Nanobody variants against a bacterial methyltransferase type 12 domain-containing protein

Target sequence: MDSSRQKQHYTEIHDAYEAHYYDASSMKYRSRFIYDWLFNHIDLSNASIADLACGSGYNSLAVMERFSDVRTVGFDISEPACESYKRTTGNAAQVLDLTRPAEIKEQFDGAIVVGGLHHCVVDLAQTLRNIAAMVRPGGHLLMMEPSADFALNVVRDKWYASDKYFDAPTEQALSHNAILKQAAPYFEGEAVRYFGGLAYFLILNSLVMRVPLGVKPMLWPIVKPIEVAFGNIPWSGMYPCFLAKWKRTGVPVSGCATIQ

Starting nanobody sequence: EVQLVESGGGLVQPGRSLTLSCAASGFTIRVKYMGWYRQAPGKQRELVAAIVAARIAYADSVKGRFTISRDNAKNSIYLQMNSLRPEDTALYYCAKSDGYPIGSVLESDIDYWGQGTQVTVSS

Here is the predicted structure of the unmutated complex.
Amino acid sequence: MDSSRQKQHYTEIHDAYEAHYYDASSMKYRSRFIYDWLFNHIDLSNASIADLACGSGYNSLAVMERFSDVRTVGFDISEPACESYKRTTGNAAQVLDLTRPAEIKEQFDGAIVVGGLHHCVVDLAQTLRNIAAMVRPGGHLLMMEPSADFALNVVRDKWYASDKYFDAPTEQALSHNAILKQAAPYFEGEAVRYFGGLAYFLILNSLVMRVPLGVKPMLWPIVKPIEVAFGNIPWSGMYPCFLAKWKRTGVPVSGCATIQ
Amino acid sequence: EVQLVESGGGLVQPGRSLTLSCAASGFTIRVKYMGWYRQAPGKQRELVAAIVAARIAYADSVKGRFTISRDNAKNSIYLQMNSLRPEDTALYYCAKSDGYPIGSVLESDIDYWGQGTQVTVSS
Repeated sequence: MDSSRQKQHYTEIHDAYEAHYYDASSMKYRSRFIYDWLFNHIDLSNASIADLACGSGYNSLAVMERFSDVRTVGFDISEPACESYKRTTGNAAQVLDLTRPAEIKEQFDGAIVVGGLHHCVVDLAQTLRNIAAMVRPGGHLLMMEPSADFALNVVRDKWYASDKYFDAPTEQALSHNAILKQAAPYFEGEAVRYFGGLAYFLILNSLVMRVPLGVKPMLWPIVKPIEVAFGNIPWSGMYPCFLAKWKRTGVPVSGCATIQ
Repeated sequence: EVQLVESGGGLVQPGRSLTLSCAASGFTIRVKYMGWYRQAPGKQRELVAAIVAARIAYADSVKGRFTISRDNAKNSIYLQMNSLRPEDTALYYCAKSDGYPIGSVLESDIDYWGQGTQVTVSS
């Protein structure tokens, strides 16, 4: 009986992708460099939250950990992702293509999108209208996306294009200022933070960087303080990603939303 | 300070049942990875059962006989062990991860271990 036999006992968990992106070290990274900032100074207790491009639901778990009596609902274009979301969180999920006009049946007190908008560049304007229809006035949109400001994007784009594990390149990285402009008049920006350094690549992106899972816990305590120090550089071009908090204005969305 | 305290171990005859408990303090277990691991004499520690939010996983050797459960009000997890066999004899550990290692059972993903509770199945 060895450890390889134990790995094969998980019949409902079968994706090396999830193992590398949601292991303990990756979740420590996400907590320190993503969630702590996204959820700082915003109280989502007793709120309803749409998790957009929800995947398996680990971002909803982060919300549920931090806030009492919060209700999350998952939305993803992938039916397998919605089923995984339900299994992980125990919460409802719906298949939804945000890039097309959609019947929005419910408004939420807020929404999160963690790494989902850059998949929606085929029609980002329609995507932002759908999101605006889903979020009540005064609510927040909290996001994390790859940054177009990153000086090494050419290297990142070649890296994604050459790695068969990541199929097509994700649609281009996003400019925060450009997408906020497209989201007007429905959203106004409250805060933005650029982030990502050595730990971003070695811990969070360990699958692409070919870092073995067993090595990650040893690396984390070393690279974490390096990344904390790196995060003090006041130039967005140094960082592969941004976080943003947008507030939903009172401007109604015309044309495509239906409230039941 | 995170602490995990197991209880409920003991000596039982084959075919009988036991319930293990793990009381957690220093964190809220509601959405965290919690697991039961066991180590038989001369063997490596292995996963028995895990729970995170709504998701539950079992080792193949215990499916249908063991049930993991969680009580959020008591901040505790339990392992109901039915139809016990001599090969279930082991030191049983409560475990907590800061991640979600259901797709991976590596011990290196476990951040906190309890002291263990002995289960002995013998006639």

The site on this bacterial protein was mostly helical. Target residues Tyr22, Met27, Tyr58, Leu61 and Met64 offered aromatic and nonpolar surface, Lys28 and Glu65 offered charges, and the stretch from Ser84 to Gly90 faced the binder's CDR2 loop. Numbering is sequential along each chain, not by an antibody scheme.

All structures and binding effects here were predicted by computation, not measured in a laboratory. Each candidate was made from the best design so far, called the reference, and compared with it.

The first candidate changed binder Arg55 to Thr in CDR2. The arginine had rested against target Thr88, near the like charge of Arg87. The change was predicted to be damaging. Threonine hydrogen-bonded to the Arg87 backbone but lost the packing on Thr88, which may have mattered more than relief from repulsion.

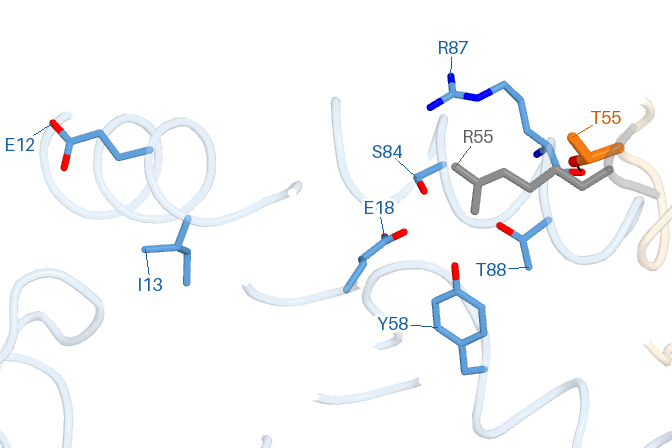
Arg55 to Thr, with the old side chain in gray, the new one in orange, and target residues including Ser84, Arg87 and Thr88 in blue. In every panel, a dashed line is a polar contact in that particular model; only those that persist from model to model count as bonds in the text.

Next came binder Ala54 to Leu, also in CDR2. Alanine had made a backbone-to-backbone hydrogen bond with target Thr88 and lain against Thr89. This candidate came out behind in the prediction. Leucine only grazed target Arg87, Thr88 and Gly90, and the bond was gone, perhaps because its bulk held the backbones apart.

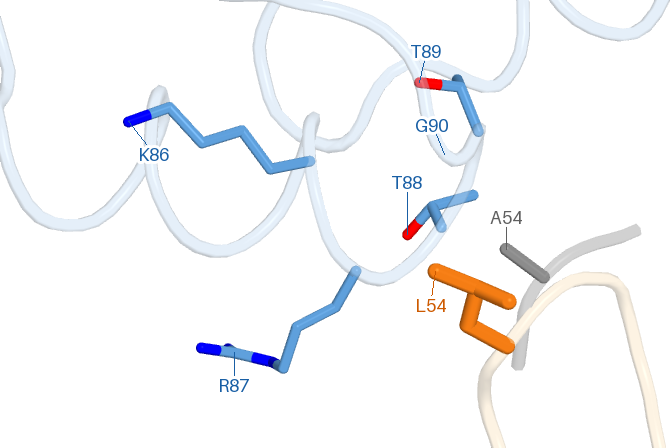
Ala54 to Leu, beside the target stretch from Lys86 to Gly90.

In CDR1, binder Val31 to Glu replaced a side chain nestled against target Leu61, Met64 and Glu65. The result was a large predicted loss. Glutamate kept only the Met64 contact, and the pose shifted, breaking the backbone bond between binder Tyr100 and target Tyr22. A carboxylate was probably ill suited to a nonpolar patch bordered by another glutamate.

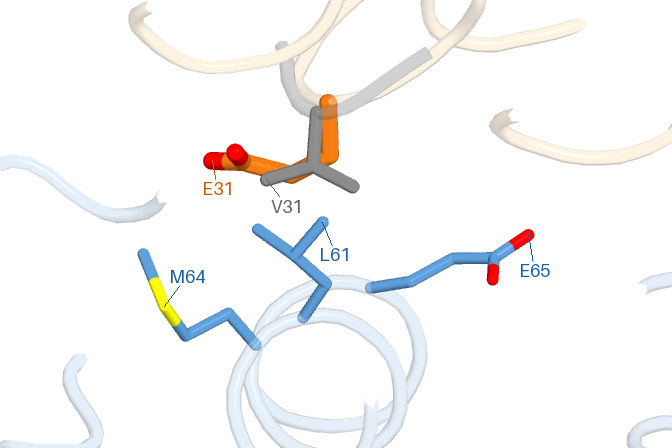
Val31 to Glu, with target Leu61, Met64 and Glu65.

Binder Arg55 to Phe put an aromatic ring where arginine had touched target Thr88 and approached Arg87. It was predicted to be tolerated, ranking about level, and the reference stayed. The ring lay against Arg87, suggesting that a large uncharged side chain could supply comparable packing.

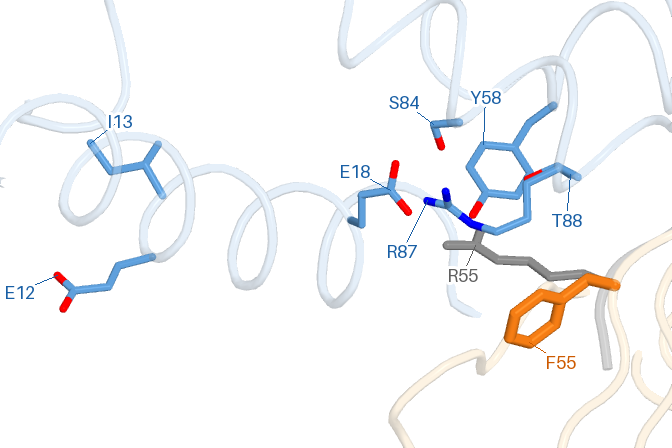
Arg55 to Phe, with target residues including Ser84, Arg87 and Thr88.

In CDR3, binder Tyr100 to Asp removed a ring that had contacted target Met27, Tyr58 and Leu61, at a position bonded backbone to backbone with Tyr22. The prediction showed no clear gain or loss, and tyrosine was retained. Aspartate preserved the backbone bond and both touched and hydrogen-bonded to Tyr58, which may have offset the lost nonpolar contact.

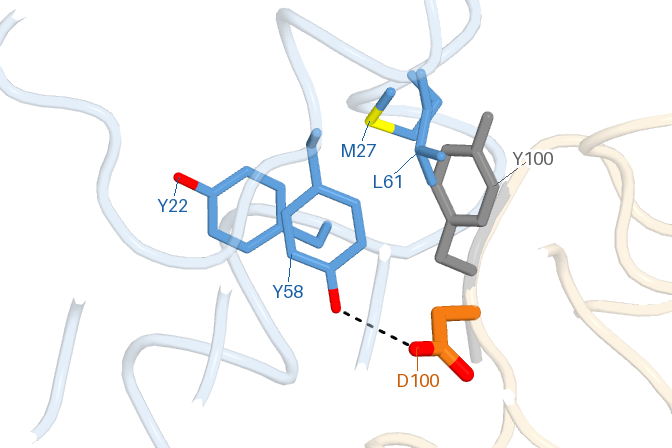
Tyr100 to Asp, among target Tyr22, Met27, Tyr58 and Leu61.

The following change was binder Pro101 to Asp, where the CDR3 proline had only brushed target Tyr22. This candidate came out ahead in the prediction and became the reference. Aspartate sat near the like charge of target Glu18, which did not explain the gain. The benefit may have come from a shift in pose, in which binder Asp98 formed a salt bridge with target Lys28, binder Tyr100 hydrogen-bonded to target Glu65, and binder Asp109 was no longer close to target Asp23.

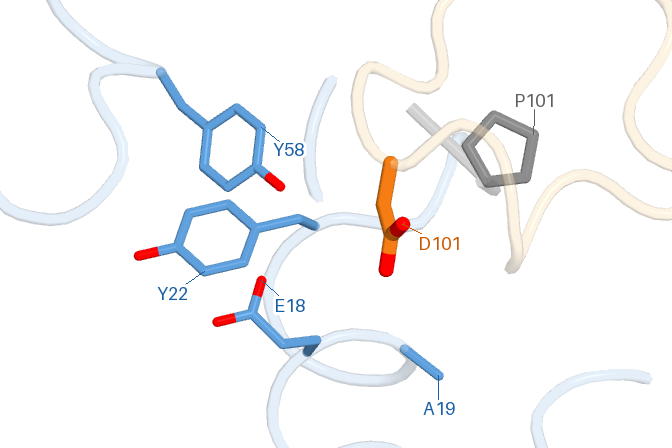
Pro101 to Asp, with target Glu18, Ala19, Tyr22 and Tyr58.

Binder Ala54 to Gly took the methyl group from the CDR2 residue whose backbone bonded to that of target Thr88. The change was predicted to be severely damaging. The complex could not be modelled with confidence, leaving no contacts to interpret. Glycine's flexibility may have loosened the loop shape needed for the bond.

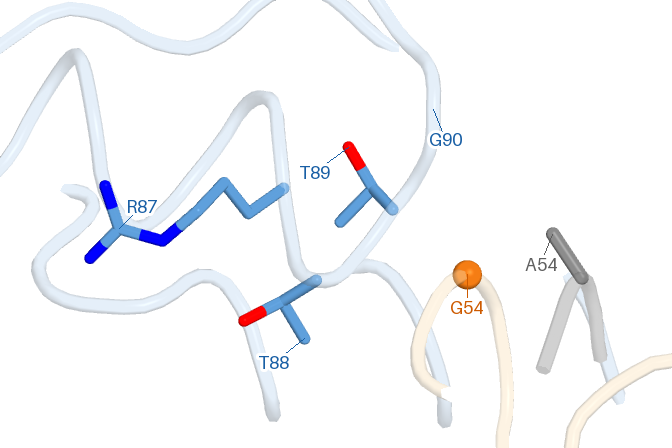
Ala54 to Gly, with target Arg87, Thr88, Thr89 and Gly90.

Binder Ala53 to Gln lengthened the neighboring CDR2 side chain, which had touched target Leu61. A predicted loss followed. Glutamine also reached target Met64 and Thr89, bonding to the latter's backbone, but the pose moved. Binder Arg30 lost its packing against target Met64, and binder Arg55 its hydrogen bond to target Thr88. Making room for glutamine apparently cost more than its contacts returned.

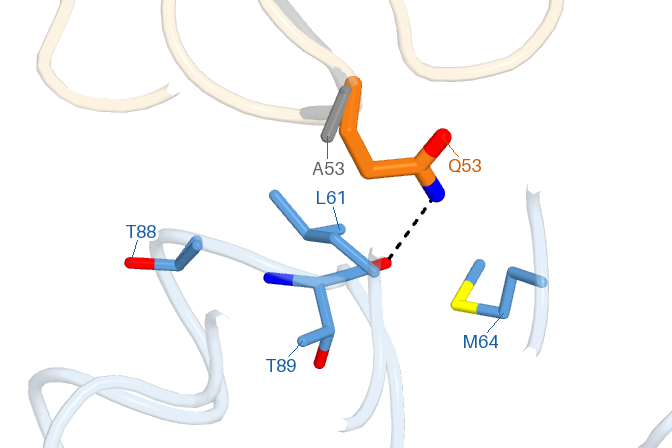
Ala53 to Gln, with target Leu61, Met64, Thr88 and Thr89.

Binder Gly99 to Ala added a methyl group in CDR3, where glycine had made only glancing contact with target Tyr22, Asp23, Ala24 and Met27. This was predicted to be advantageous, and the reference now carried Ala99 and Asp101. Alanine settled against Asp23 and Ala24, while binder Tyr100 and Asp101 gained contact with target Ala62 and Ala19, respectively. The methyl probably filled a small gap and may have steadied the loop.

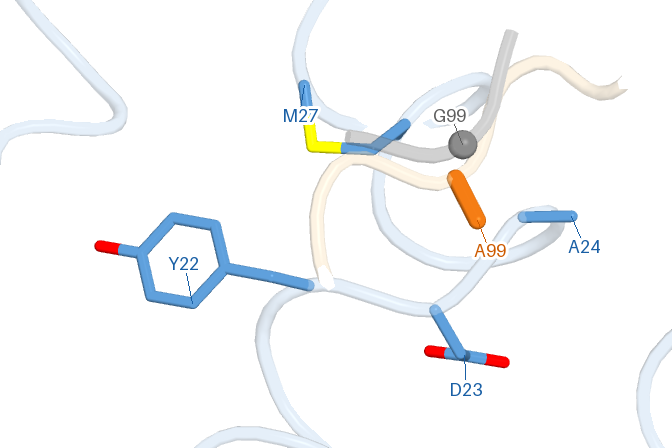
Gly99 to Ala, beside target Tyr22, Asp23, Ala24 and Met27.

Further along CDR3, binder Leu106 to Gly removed a side chain that had leaned on target Leu213. The candidate came out about even in the prediction and was not carried forward. Glycine had no lasting contact with the target, so the leucine pairing seemed to contribute little.

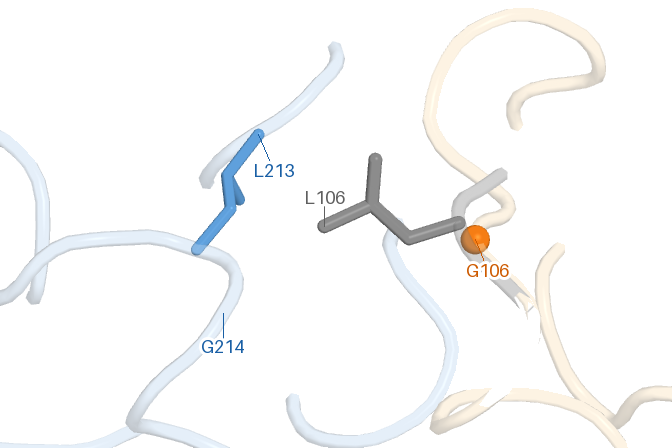
Leu106 to Gly, with target Leu213 and Gly214.

Binder Val52 to Gly altered a CDR2 residue that had scarcely reached target Leu61 and Thr88. The prediction put this candidate behind. Glycine made no stable target contact, the pose shifted, and binder Ala54 lost its backbone bond to Thr88. Valine had probably supported the loop that presented this bond.

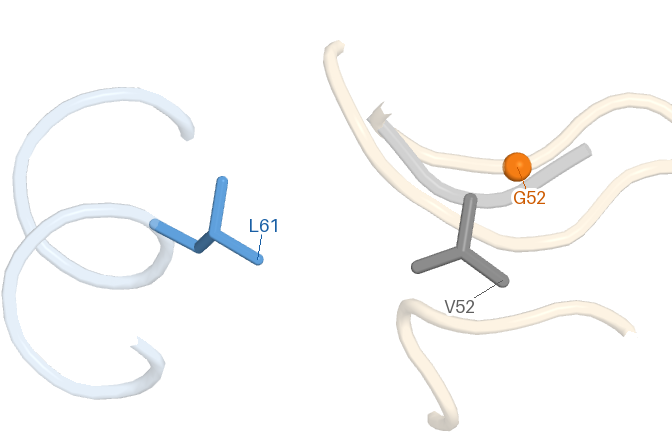
Val52 to Gly, with target Leu61.

Binder Arg55 to Asn was made in a reference where the arginine hydrogen-bonded to target Ser84 and Thr88 and lay against Thr88 and the like-charged Arg87. It gave a predicted loss. Asparagine kept only a hydrogen bond to Thr88. Together with the threonine and phenylalanine candidates, this suggested that reach and packing mattered more here than charge.

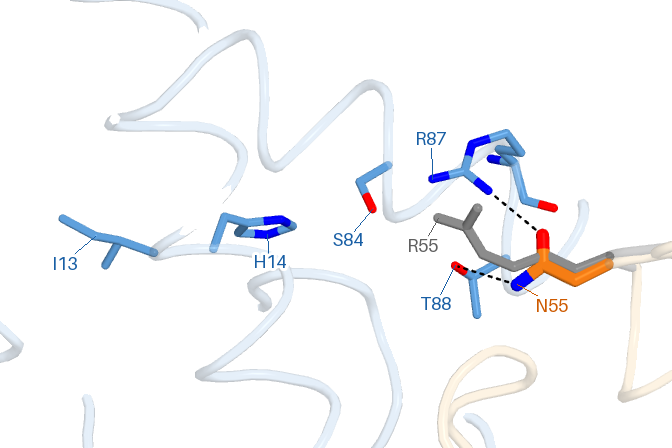
Arg55 to Asn, with target residues including Ser84, Arg87 and Thr88.

In CDR1, binder Lys32 to Tyr replaced a residue that had lain alongside target Glu65 and formed a salt bridge with it. This candidate came out far behind in the prediction. No reliable pose emerged. Tyrosine could not supply the positive charge, so loss of the salt bridge was a plausible cause.

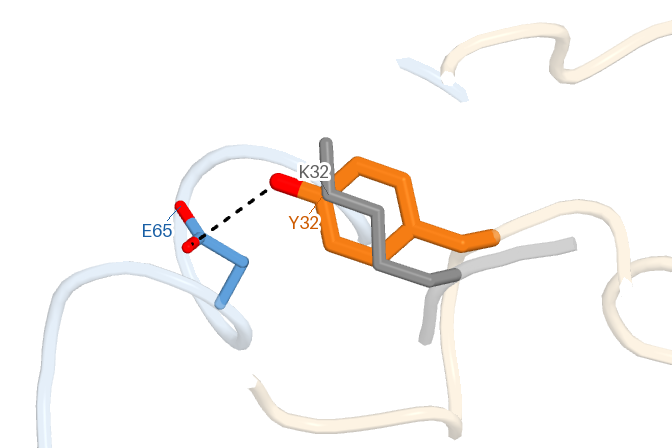
Lys32 to Tyr, with target Glu65.

Binder Asp101 to Pro restored the starting residue, now with Ala99 nearby. Aspartate had touched target Ala19 and Tyr22, bonded backbone to backbone with Tyr22, and sat near the negative Glu18. The change brought a predicted gain and entered the reference. Proline fitted against target Glu18, Tyr22 and Tyr58 without the repulsion, and binder Asp98 gained contact with target Ala24. Since aspartate had been favored alongside Gly99, the preference at position 101 probably depended on how residue 99 seated the loop.

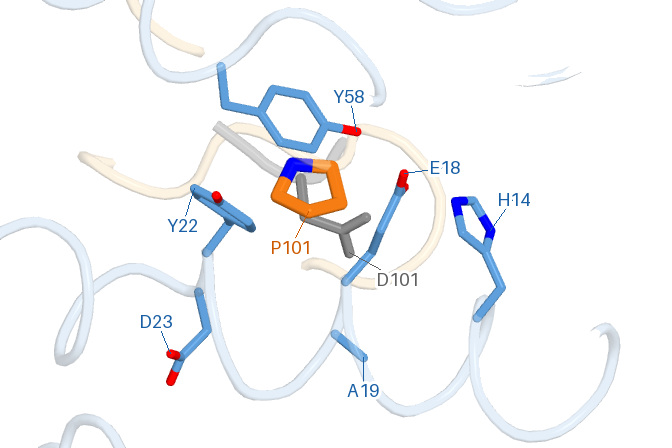
Asp101 to Pro, with target residues including Glu18, Ala19, Tyr22 and Tyr58.

Binder Asp111 to Trp exchanged a CDR3 residue that had formed a salt bridge with target Lys28. It was predicted to be damaging. Tryptophan spread over target Ala24, Lys28, Pro217 and Trp220, but the salt bridge disappeared, as did the hydrogen bond from binder Arg55 to target Thr88. The broader packing apparently did not compensate.

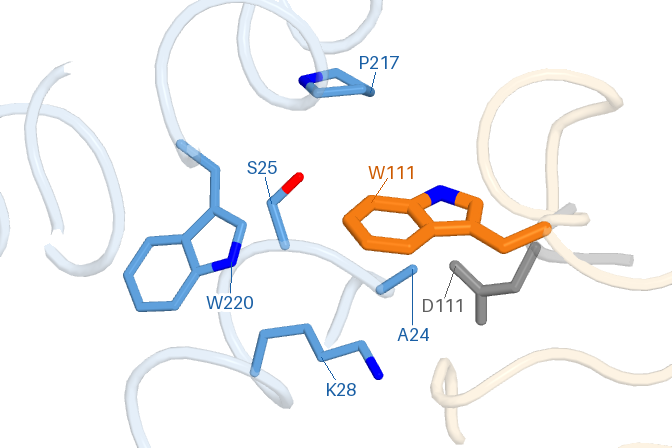
Asp111 to Trp, with target Ala24, Ser25, Lys28, Pro217 and Trp220.

The best design of the series combined Ala99 with Pro101 and came out far ahead of the start in the prediction. Because position 101 had returned to proline, its only net change was Gly99 to Ala.

Final nanobody sequence: EVQLVESGGGLVQPGRSLTLSCAASGFTIRVKYMGWYRQAPGKQRELVAAIVAARIAYADSVKGRFTISRDNAKNSIYLQMNSLRPEDTALYYCAKSDAYPIGSVLESDIDYWGQGTQVTVSS

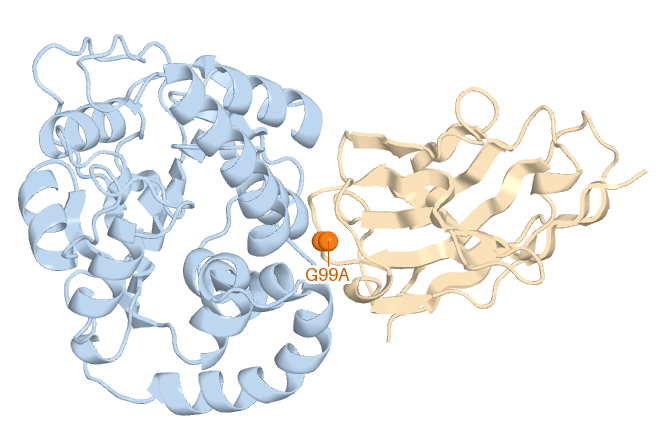
The whole final complex, with the target in pale blue, the binder in pale orange and the changed side chain, Ala99, as orange spheres.

Against this target, the predictions favored a binder with a compact nonpolar residue at position 31, facing target Leu61 and Met64, and with complementary charges: binder Lys32 for target Glu65, and binder Asp111 for target Lys28. In CDR2 they favored valine at 52, alanines at 53 and 54 with the backbone bond to target Thr88 intact, and a large side chain at 55. In CDR3 they favored alanine at 99, against target Asp23 and Ala24, and in its company proline at 101. Binder positions 100 and 106 tolerated the replacements tried.

The predictions disfavored a negative charge at binder position 31, aromatic residues in place of the salt bridges at 32 and 111, glycine at 52 or 54, added bulk at 53 or 54, and short polar side chains at 55.